# A minibinder for a Comamonadaceae polymerase beta nucleotidyltransferase domain-containing protein

Target sequence: MSEHAPPSPQQASQAIRQCLPQARAAWLFGSAAHGGARFGPGSDIDIAVRLPQPLGGPALLHAAEQLAQRLGHEVDLLDFDRLPTVMQVQVMHTGELLFNDSGAEHLDHCSRILTEYQHIQRWRQPMVQQLLAQLQQAQP

Starting binder sequence: MKLEEKFEKILDNESEKFKKKGLEEKFEIVKNYLRETYKEHKDDADIIILAPLANLAAAADGKDEDFYDLNFKLFIKFARAYSEEKAEKEKQ

This is the structural model for those sequences.
Amino acid sequence: MSEHAPPSPQQASQAIRQCLPQARAAWLFGSAAHGGARFGPGSDIDIAVRLPQPLGGPALLHAAEQLAQRLGHEVDLLDFDRLPTVMQVQVMHTGELLFNDSGAEHLDHCSRILTEYQHIQRWRQPMVQQLLAQLQQAQP
Amino acid sequence: MKLEEKFEKILDNESEKFKKKGLEEKFEIVKNYLRETYKEHKDDADIIILAPLANLAAAADGKDEDFYDLNFKLFIKFARAYSEEKAEKEKQ
């Protein structure tokens, strides 16, 4: 494998299936997703998984280390159901779903997350616009 | 350690990365926004994460790829700290 290319969806899926056979769904997100236009030698691979039961921190770290060995890059492994709603939406919106073993339950779960996010965003839109204006004025 | 203290520690630890890219002024704006958001909404952890997401949305305009990348990794660190705190409270 090229050390500068992100893993293919198939390579990532296979590694996750080997290291975390209990995972019911997985996403590749961040710089490695969607062909990885900005992915490079120092890039981390960002993975989120749905688990039937939460893993303790040591077990999740061990799985991340095993994934890193198979994929050739450092891996940030996240428990999707433990993420804040905003991060769950970021994973779903910008990430690449690798597999889903839960059928319609998965889609219903994701739909509820998006509904909650939209309620939050309607309420917060003016603050976000103020922040964007301030950042634009700051100039690099 | 309290979640607010974990977030402040993350912000301090990441400051040099923004400085090396010449993004100090933008990062000060981000830090102030996060601090104000946390003060106003600390009982709603999903809302205190909104500021990094808003920053990612602004950076995704494609005008500042370094700012986007640094903020994306900052957001992951906040999400991990939040997830760990939530797991600790469920064990108590």

All structures and binding outcomes here are computed predictions, not measurements.

## Binder helices 2 and 4

The binder's Tyr33 rests against target Met127 and Leu131, and its Phe75 against target Met87. What happens with Tyr33 to Val and Phe75 to Tyr?

The candidate is expected to be a weaker binder, so the starting design remains the incumbent, the best so far. No reliable bound arrangement emerges. Valine may be too short, or the new hydroxyl may suit methionine poorly; the pair cannot separate these effects.

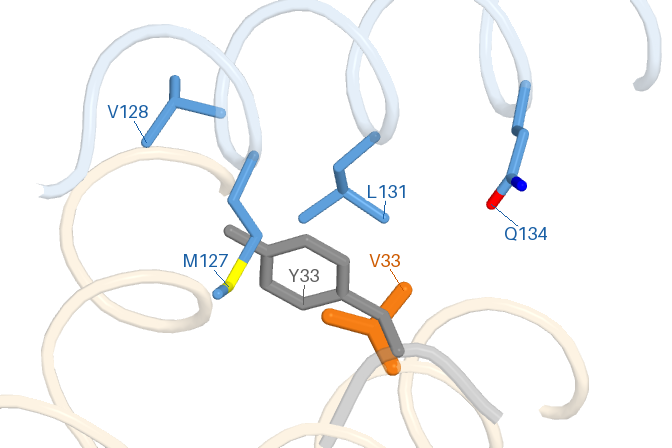
Binder Tyr33 to Val, with the old side chain gray, the new one orange, and target Met127, Val128, Leu131 and Gln134 blue. Each close-up shows one of several predicted models, with close polar atoms joined by dashes; the text follows the consensus of the predictions, so the two can differ.

On binder helix 4, Tyr82 lies against target Pro84. How does Tyr82 to Arg fare?

It is predicted to weaken binding and is dropped. Arginine's contacts are uncertain, but aromatic rings often stack well on proline, and a flexible, charged chain is probably a poor replacement.

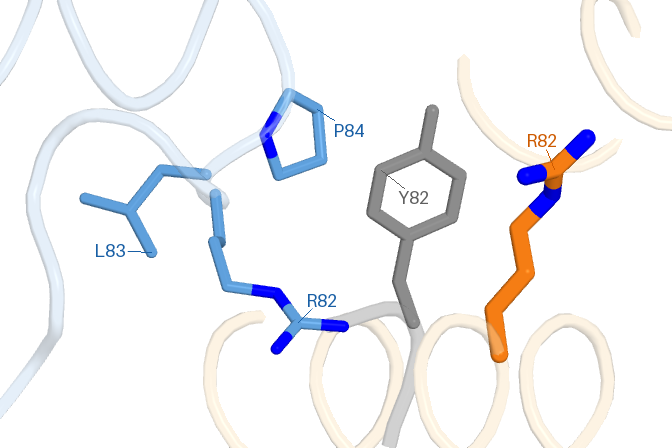
Binder Tyr82 to Arg beside target Arg82, Leu83 and Pro84.

Nearby, binder Arg80 forms a salt bridge with target Asp76. What follows from Arg80 to Met?

Reduced affinity is expected, and the incumbent stays. The candidate cannot be placed with confidence. Methionine is long but neutral, so losing the charge pair is a likely cost.

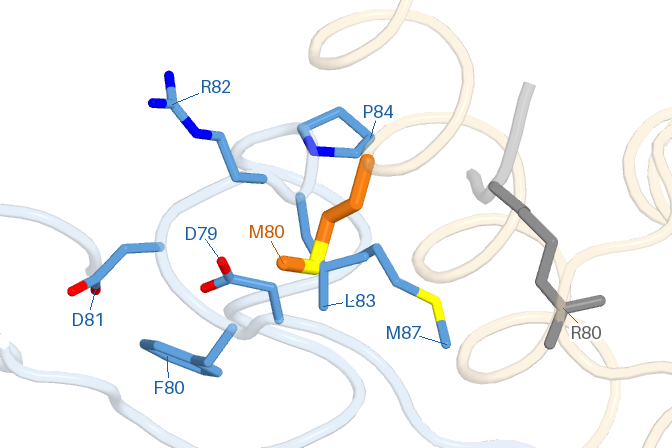
Binder Arg80 to Met, overlaid on the earlier pose near target Asp79, Arg82, Leu83 and Met87.

His41, in a binder loop, has no steady target partner. What if His41 to Trp accompanies Tyr82 to Phe, at the contact with target Pro84?

The pair is predicted to weaken binding and is set aside. Its position on the target is unresolved. Phenylalanine keeps the ring, so the missing hydroxyl or the bulky tryptophan could be responsible.

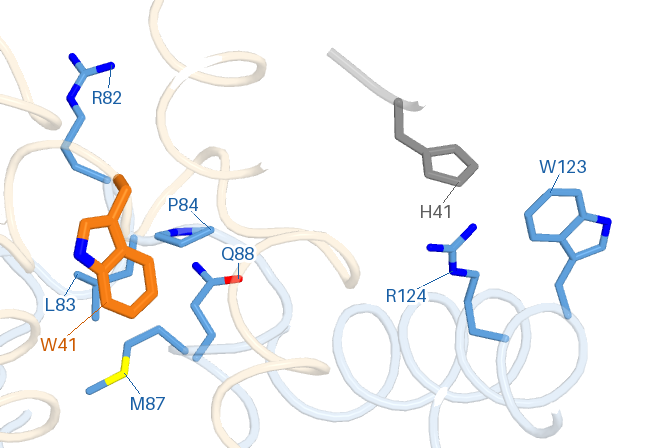
Binder His41 to Trp, overlaid on the earlier pose with target Pro84, Trp123 and Arg124.

Binder Lys86 grazes target Asp81 and Arg82, a helical turn from where Tyr82 meets target Pro84. How do Tyr82 to Trp and Lys86 to Tyr compare with the incumbent?

They are expected to make a weaker binder, and neither is kept. With no dependable pose, crowding by the larger rings is only a possibility.

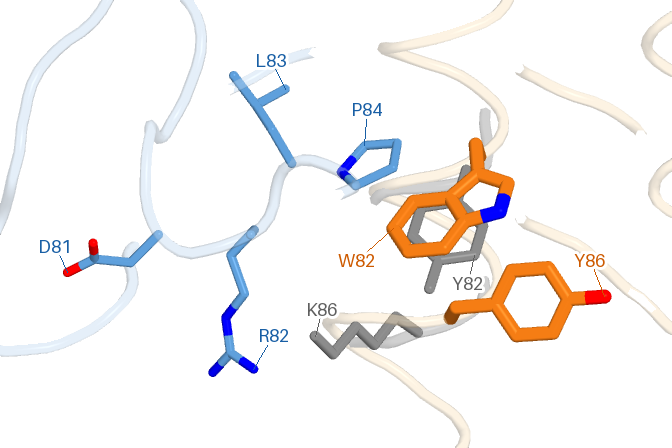
Binder Tyr82 to Trp and Lys86 to Tyr beside target Asp81, Arg82, Leu83 and Pro84.

## The charged stretch of helix 4

Binder Arg80 pairs with target Asp76, and lysine carries the same charge as arginine. What does Arg80 to Lys do?

The substitution is expected to reduce affinity, so arginine stays. Lysine's contacts cannot be assigned. Since methionine also loses here, the site may need arginine's reach and broad hydrogen-bonding guanidinium group, beyond charge alone.

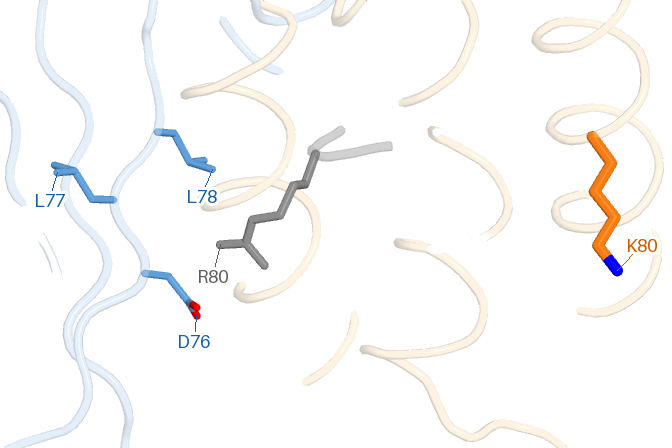
Binder Arg80 to Lys, overlaid on the earlier pose near target Asp76, Leu77 and Leu78.

Binder Glu65 touches target Arg38, while binder Lys73 makes salt bridges to target Asp44, Asp46 and Asp76. What comes of Glu65 to Gln with Lys73 to Val?

Weaker binding is predicted, and the incumbent stands. No trustworthy complex results. A short, nonpolar valine would leave the aspartate cluster without its positive partner, a plausible cause, although glutamine may contribute.

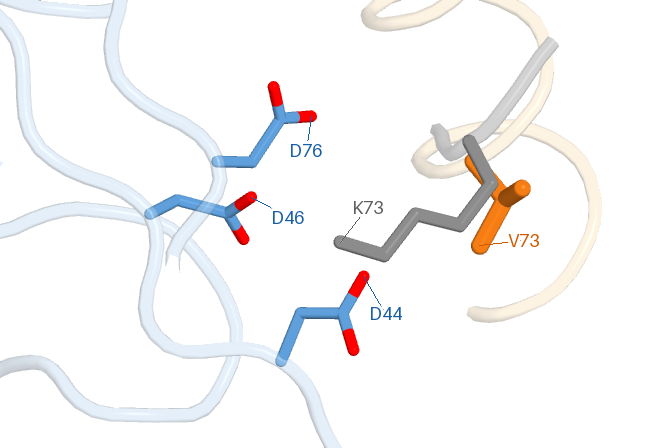
Binder Lys73 to Val facing target Asp44, Asp46 and Asp76.

Target Arg38 also forms a salt bridge with binder Asp69. How does Asp69 to Phe turn out?

This candidate is expected to be a weaker binder and is discarded. Its placement is uncertain. A ring can stack against arginine, but here that apparently cannot replace the attraction of a carboxylate.

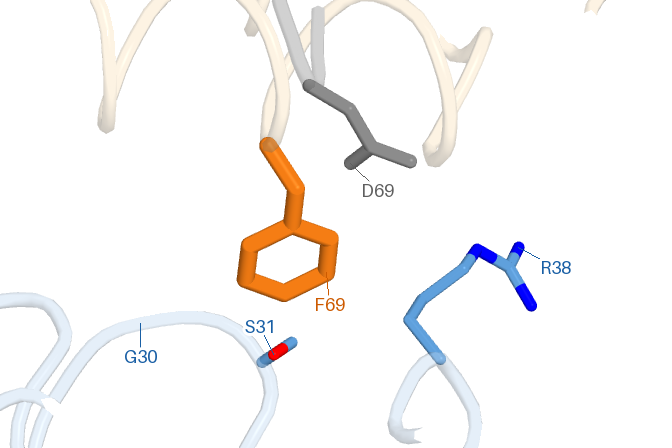
Binder Asp69 to Phe near target Gly30, Ser31 and Arg38.

## Helix 3 and its neighbors

Leu50, on binder helix 3, lightly brushes target Val86, and binder Tyr33 meets target Met127 and Leu131. What is the effect of Tyr33 to Leu plus Leu50 to Ala?

Together they are predicted to weaken binding, and both are left behind. The new contacts are unknown. Each side chain shrinks, which may remove hydrophobic packing against the target or within the binder.

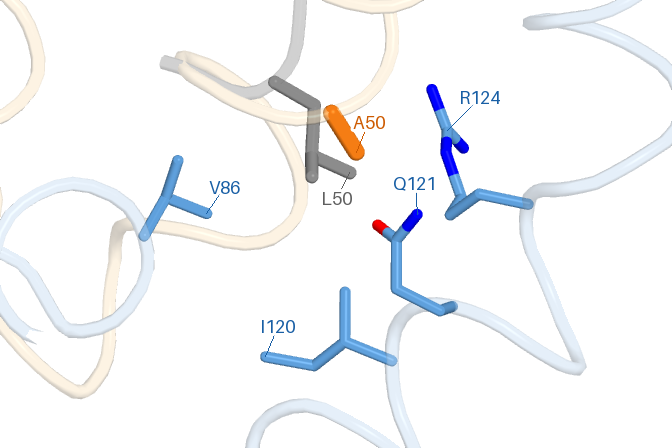
Binder Leu50 to Ala, overlaid on the earlier pose with target Val86, Ile120, Gln121 and Arg124.

Binder Ile47 only just reaches target Arg124, and the loop residue His41 makes no lasting contact. What about His41 to Val with Ile47 to Tyr?

Affinity is expected to fall, leaving the incumbent in place. The candidate has no well-defined pose, and the sparse original contacts do not explain the loss.

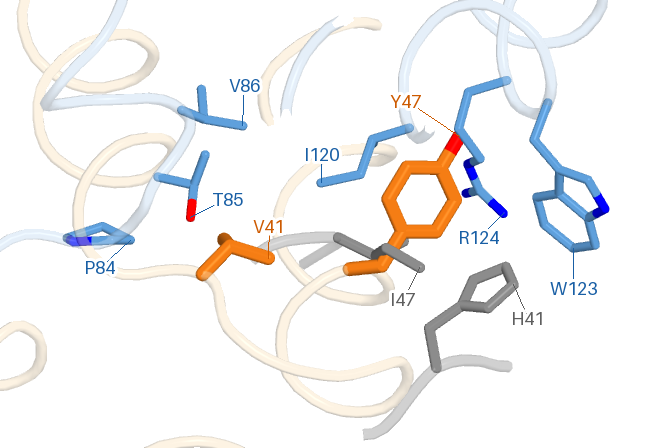
Binder Ile47 to Tyr and His41 to Val, overlaid on the earlier pose near target Pro84, Ile120, Trp123 and Arg124.

Further along binder helix 3, Ala59 has no consistent contact with the target. What does Ala59 to Val bring?

It is predicted to strengthen binding greatly, and this candidate becomes the incumbent. Val59 sits against target Leu132, and binder Tyr33 gains a hydrogen bond to the backbone of target Met127. The added methyl groups probably extend the hydrophobic interface and help seat the binder against this target helix.

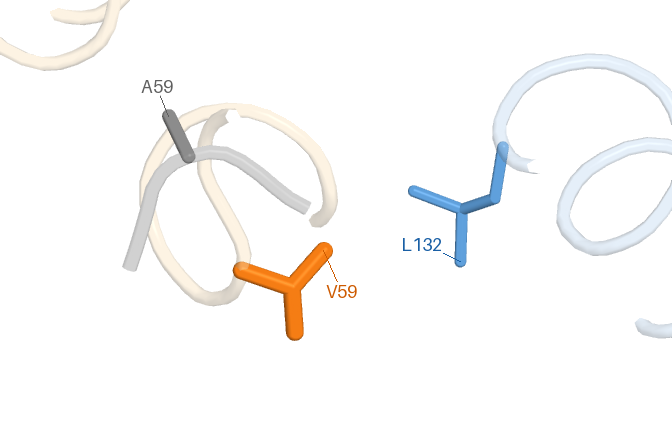
Binder Ala59 to Val beside target Leu132, with the old binder overlaid on the new pose.

In this incumbent, binder Ala54 contacts target Val86, and Arg80 still pairs with target Asp76. How do Ala54 to Asn and Arg80 to Lys perform?

A much weaker binder is expected, so neither carries forward. No convincing pose is found. Lysine already lost on its own in the starting design, and asparagine may add trouble by pushing a polar amide against valine.

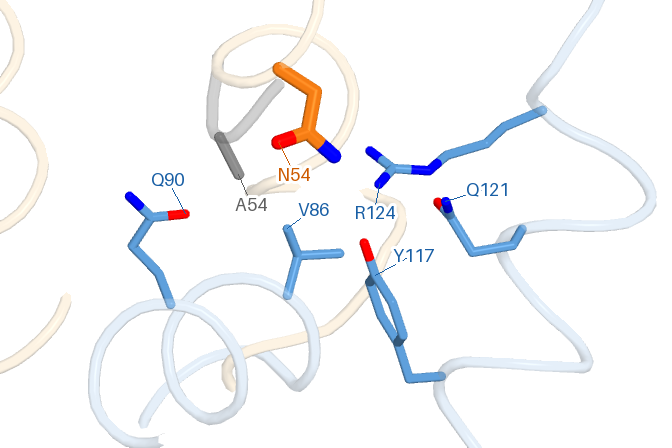
Binder Ala54 to Asn, overlaid on the earlier pose with target Val86, Gln90, Tyr117 and Gln121.

## Helix 4 and the edges of the interface

Binder Lys73 bridges to target Asp44, Asp46 and Asp76, while binder Phe75 now touches target Met87 and Gln90. What results from Lys73 to Met with Phe75 to Tyr?

The pair is expected to reduce affinity sharply and is rejected. Its contacts are unresolved. Methionine, like valine earlier, offers the aspartates no charge, but Tyr75 also appeared in an earlier losing pair, so either could be at fault.

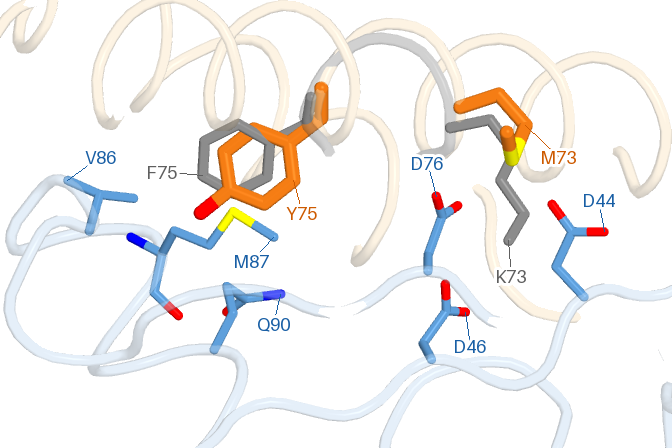
Binder Phe75 to Tyr and Lys73 to Met with target Asp44, Asp46, Asp76, Met87 and Gln90.

Binder Tyr33 lies on target Met127 and Leu131 and hydrogen-bonds to the Met127 backbone; binder Tyr68 skims target Arg38 and Gln90. Where do Tyr33 to Lys and Tyr68 to Gln lead?

They are predicted to weaken binding, and the incumbent holds. Lys33 still touches target Leu131 and hydrogen-bonds to Gln130, but loses Met127. Gln68 has no steady partner, while binder Ile76 gains contact with target Asp46. A broad ring at position 33 may cover this nonpolar patch better than lysine, valine or leucine, though none was tried alone.

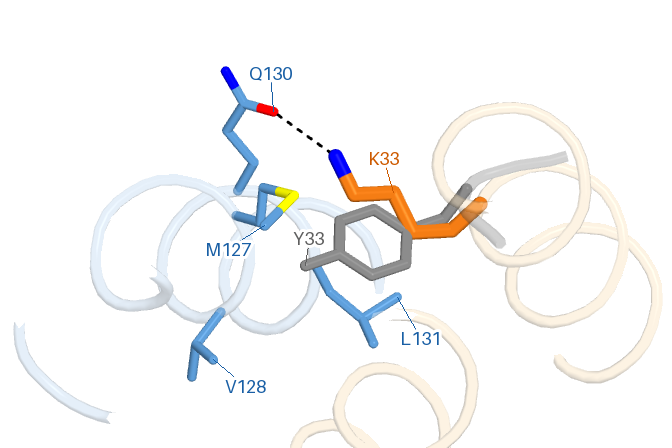
Binder Tyr33 to Lys near target Met127, Val128, Gln130 and Leu131.

At opposite ends of binder helix 4, Glu65 now makes only glancing contact with target Arg38, and Lys91 has no stable partner. What happens with Glu65 to Lys and Lys91 to Leu?

The candidate is expected to be a stronger binder and takes over as the incumbent. Leu91 and binder Glu90 both settle against target Pro54. Lys65 lies along target Arg38, bringing like charges close. The nonpolar contact with proline may outweigh that repulsion, but neither substitution can be credited alone.

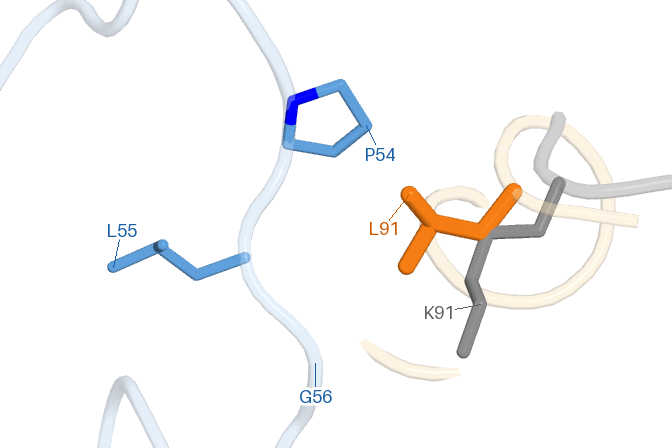
Binder Lys91 to Leu beside target Pro54, Leu55 and Gly56.

Lys19, on binder helix 1, makes no persistent target contact. How does Lys19 to Leu fare?

It is predicted to weaken binding greatly, so lysine is retained. The binder can no longer be placed reliably. Interface contacts do not explain this; an effect on the binder's own fold is one possibility.

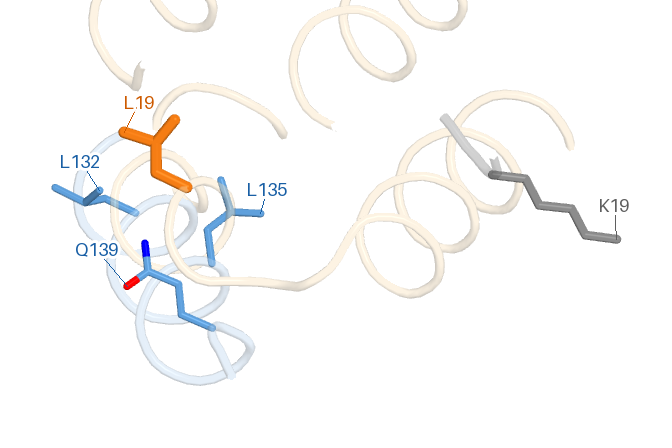
Binder Lys19 to Leu, overlaid on the earlier pose with target Leu132, Leu135 and Gln139.

On binder helix 4, Phe67 rests on target Leu135 and Phe75 on target Met87. What follows from Phe67 to Lys with Phe75 to Leu?

The pair is expected to enhance affinity, and both are kept. Leu75 maintains the Met87 contact, while Lys67 merely grazes target Pro140. Binder Glu25 and Lys65 gain hydrogen bonds to the backbones of target Gln139 and Arg38, respectively, and binder Asp44 forms a salt bridge with target Arg124. The close approach of like charges at Lys65 disappears, as does binder Lys73's packing against target Asp44, though that salt bridge remains. Removing bulky rings may let the binder settle differently, with each substitution's share unknown.

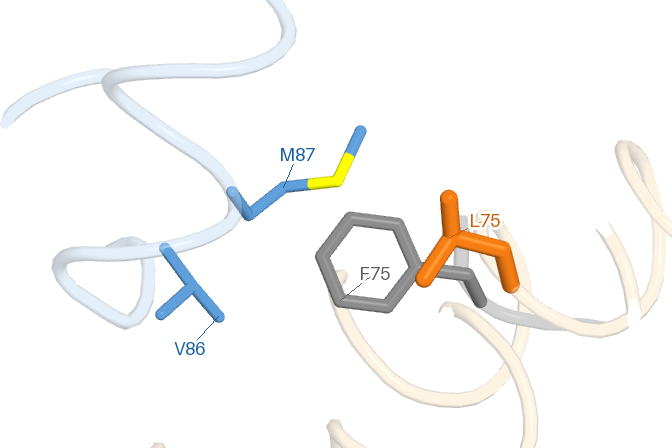
Binder Phe75 to Leu beside target Val86 and Met87.

## The whole interface

The best design combines Ala59 to Val, Glu65 to Lys, Phe67 to Lys, Phe75 to Leu and Lys91 to Leu. It is expected to be a much stronger binder than the starting design.

Final binder sequence: MKLEEKFEKILDNESEKFKKKGLEEKFEIVKNYLRETYKEHKDDADIIILAPLANLAAVADGKDKDKYDLNFKLLIKFARAYSEEKAEKELQ

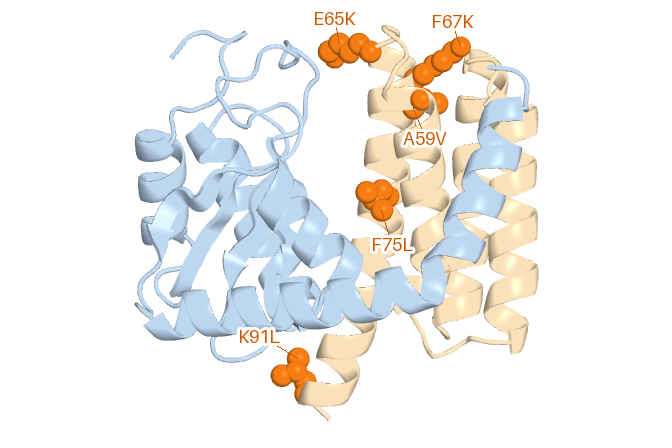
The final complex, with the target pale blue, the binder pale orange and side chains that differ from the start as orange spheres.

The predictions favor nonpolar coverage of the target helix running through Met127, Leu131 and Leu135, supplied by binder residues including Ile29, Tyr33 and Ala54. Valine at binder position 59 gives the only gain traced to a single substitution, although its Leu132 contact is not among those seen in the final complex. Elsewhere, they favor binder Tyr82 on target Pro84 and, on evidence from paired substitutions, Leu75 on target Met87 and Leu91 on target Pro54. Binder Asp46 at target Thr85 and binder Phe72 at target Phe29 persist but were never varied.

Around that packing, the predictions favor complementary charges: binder Asp69 with target Arg38, binder Lys73 with target Asp44, and specifically arginine at binder position 80 with target Asp76. They disfavor neutralizing these binder sites or putting leucine at position 19 and, less certainly, replacing the ring at 33 or adding polar groups at 54 and 75.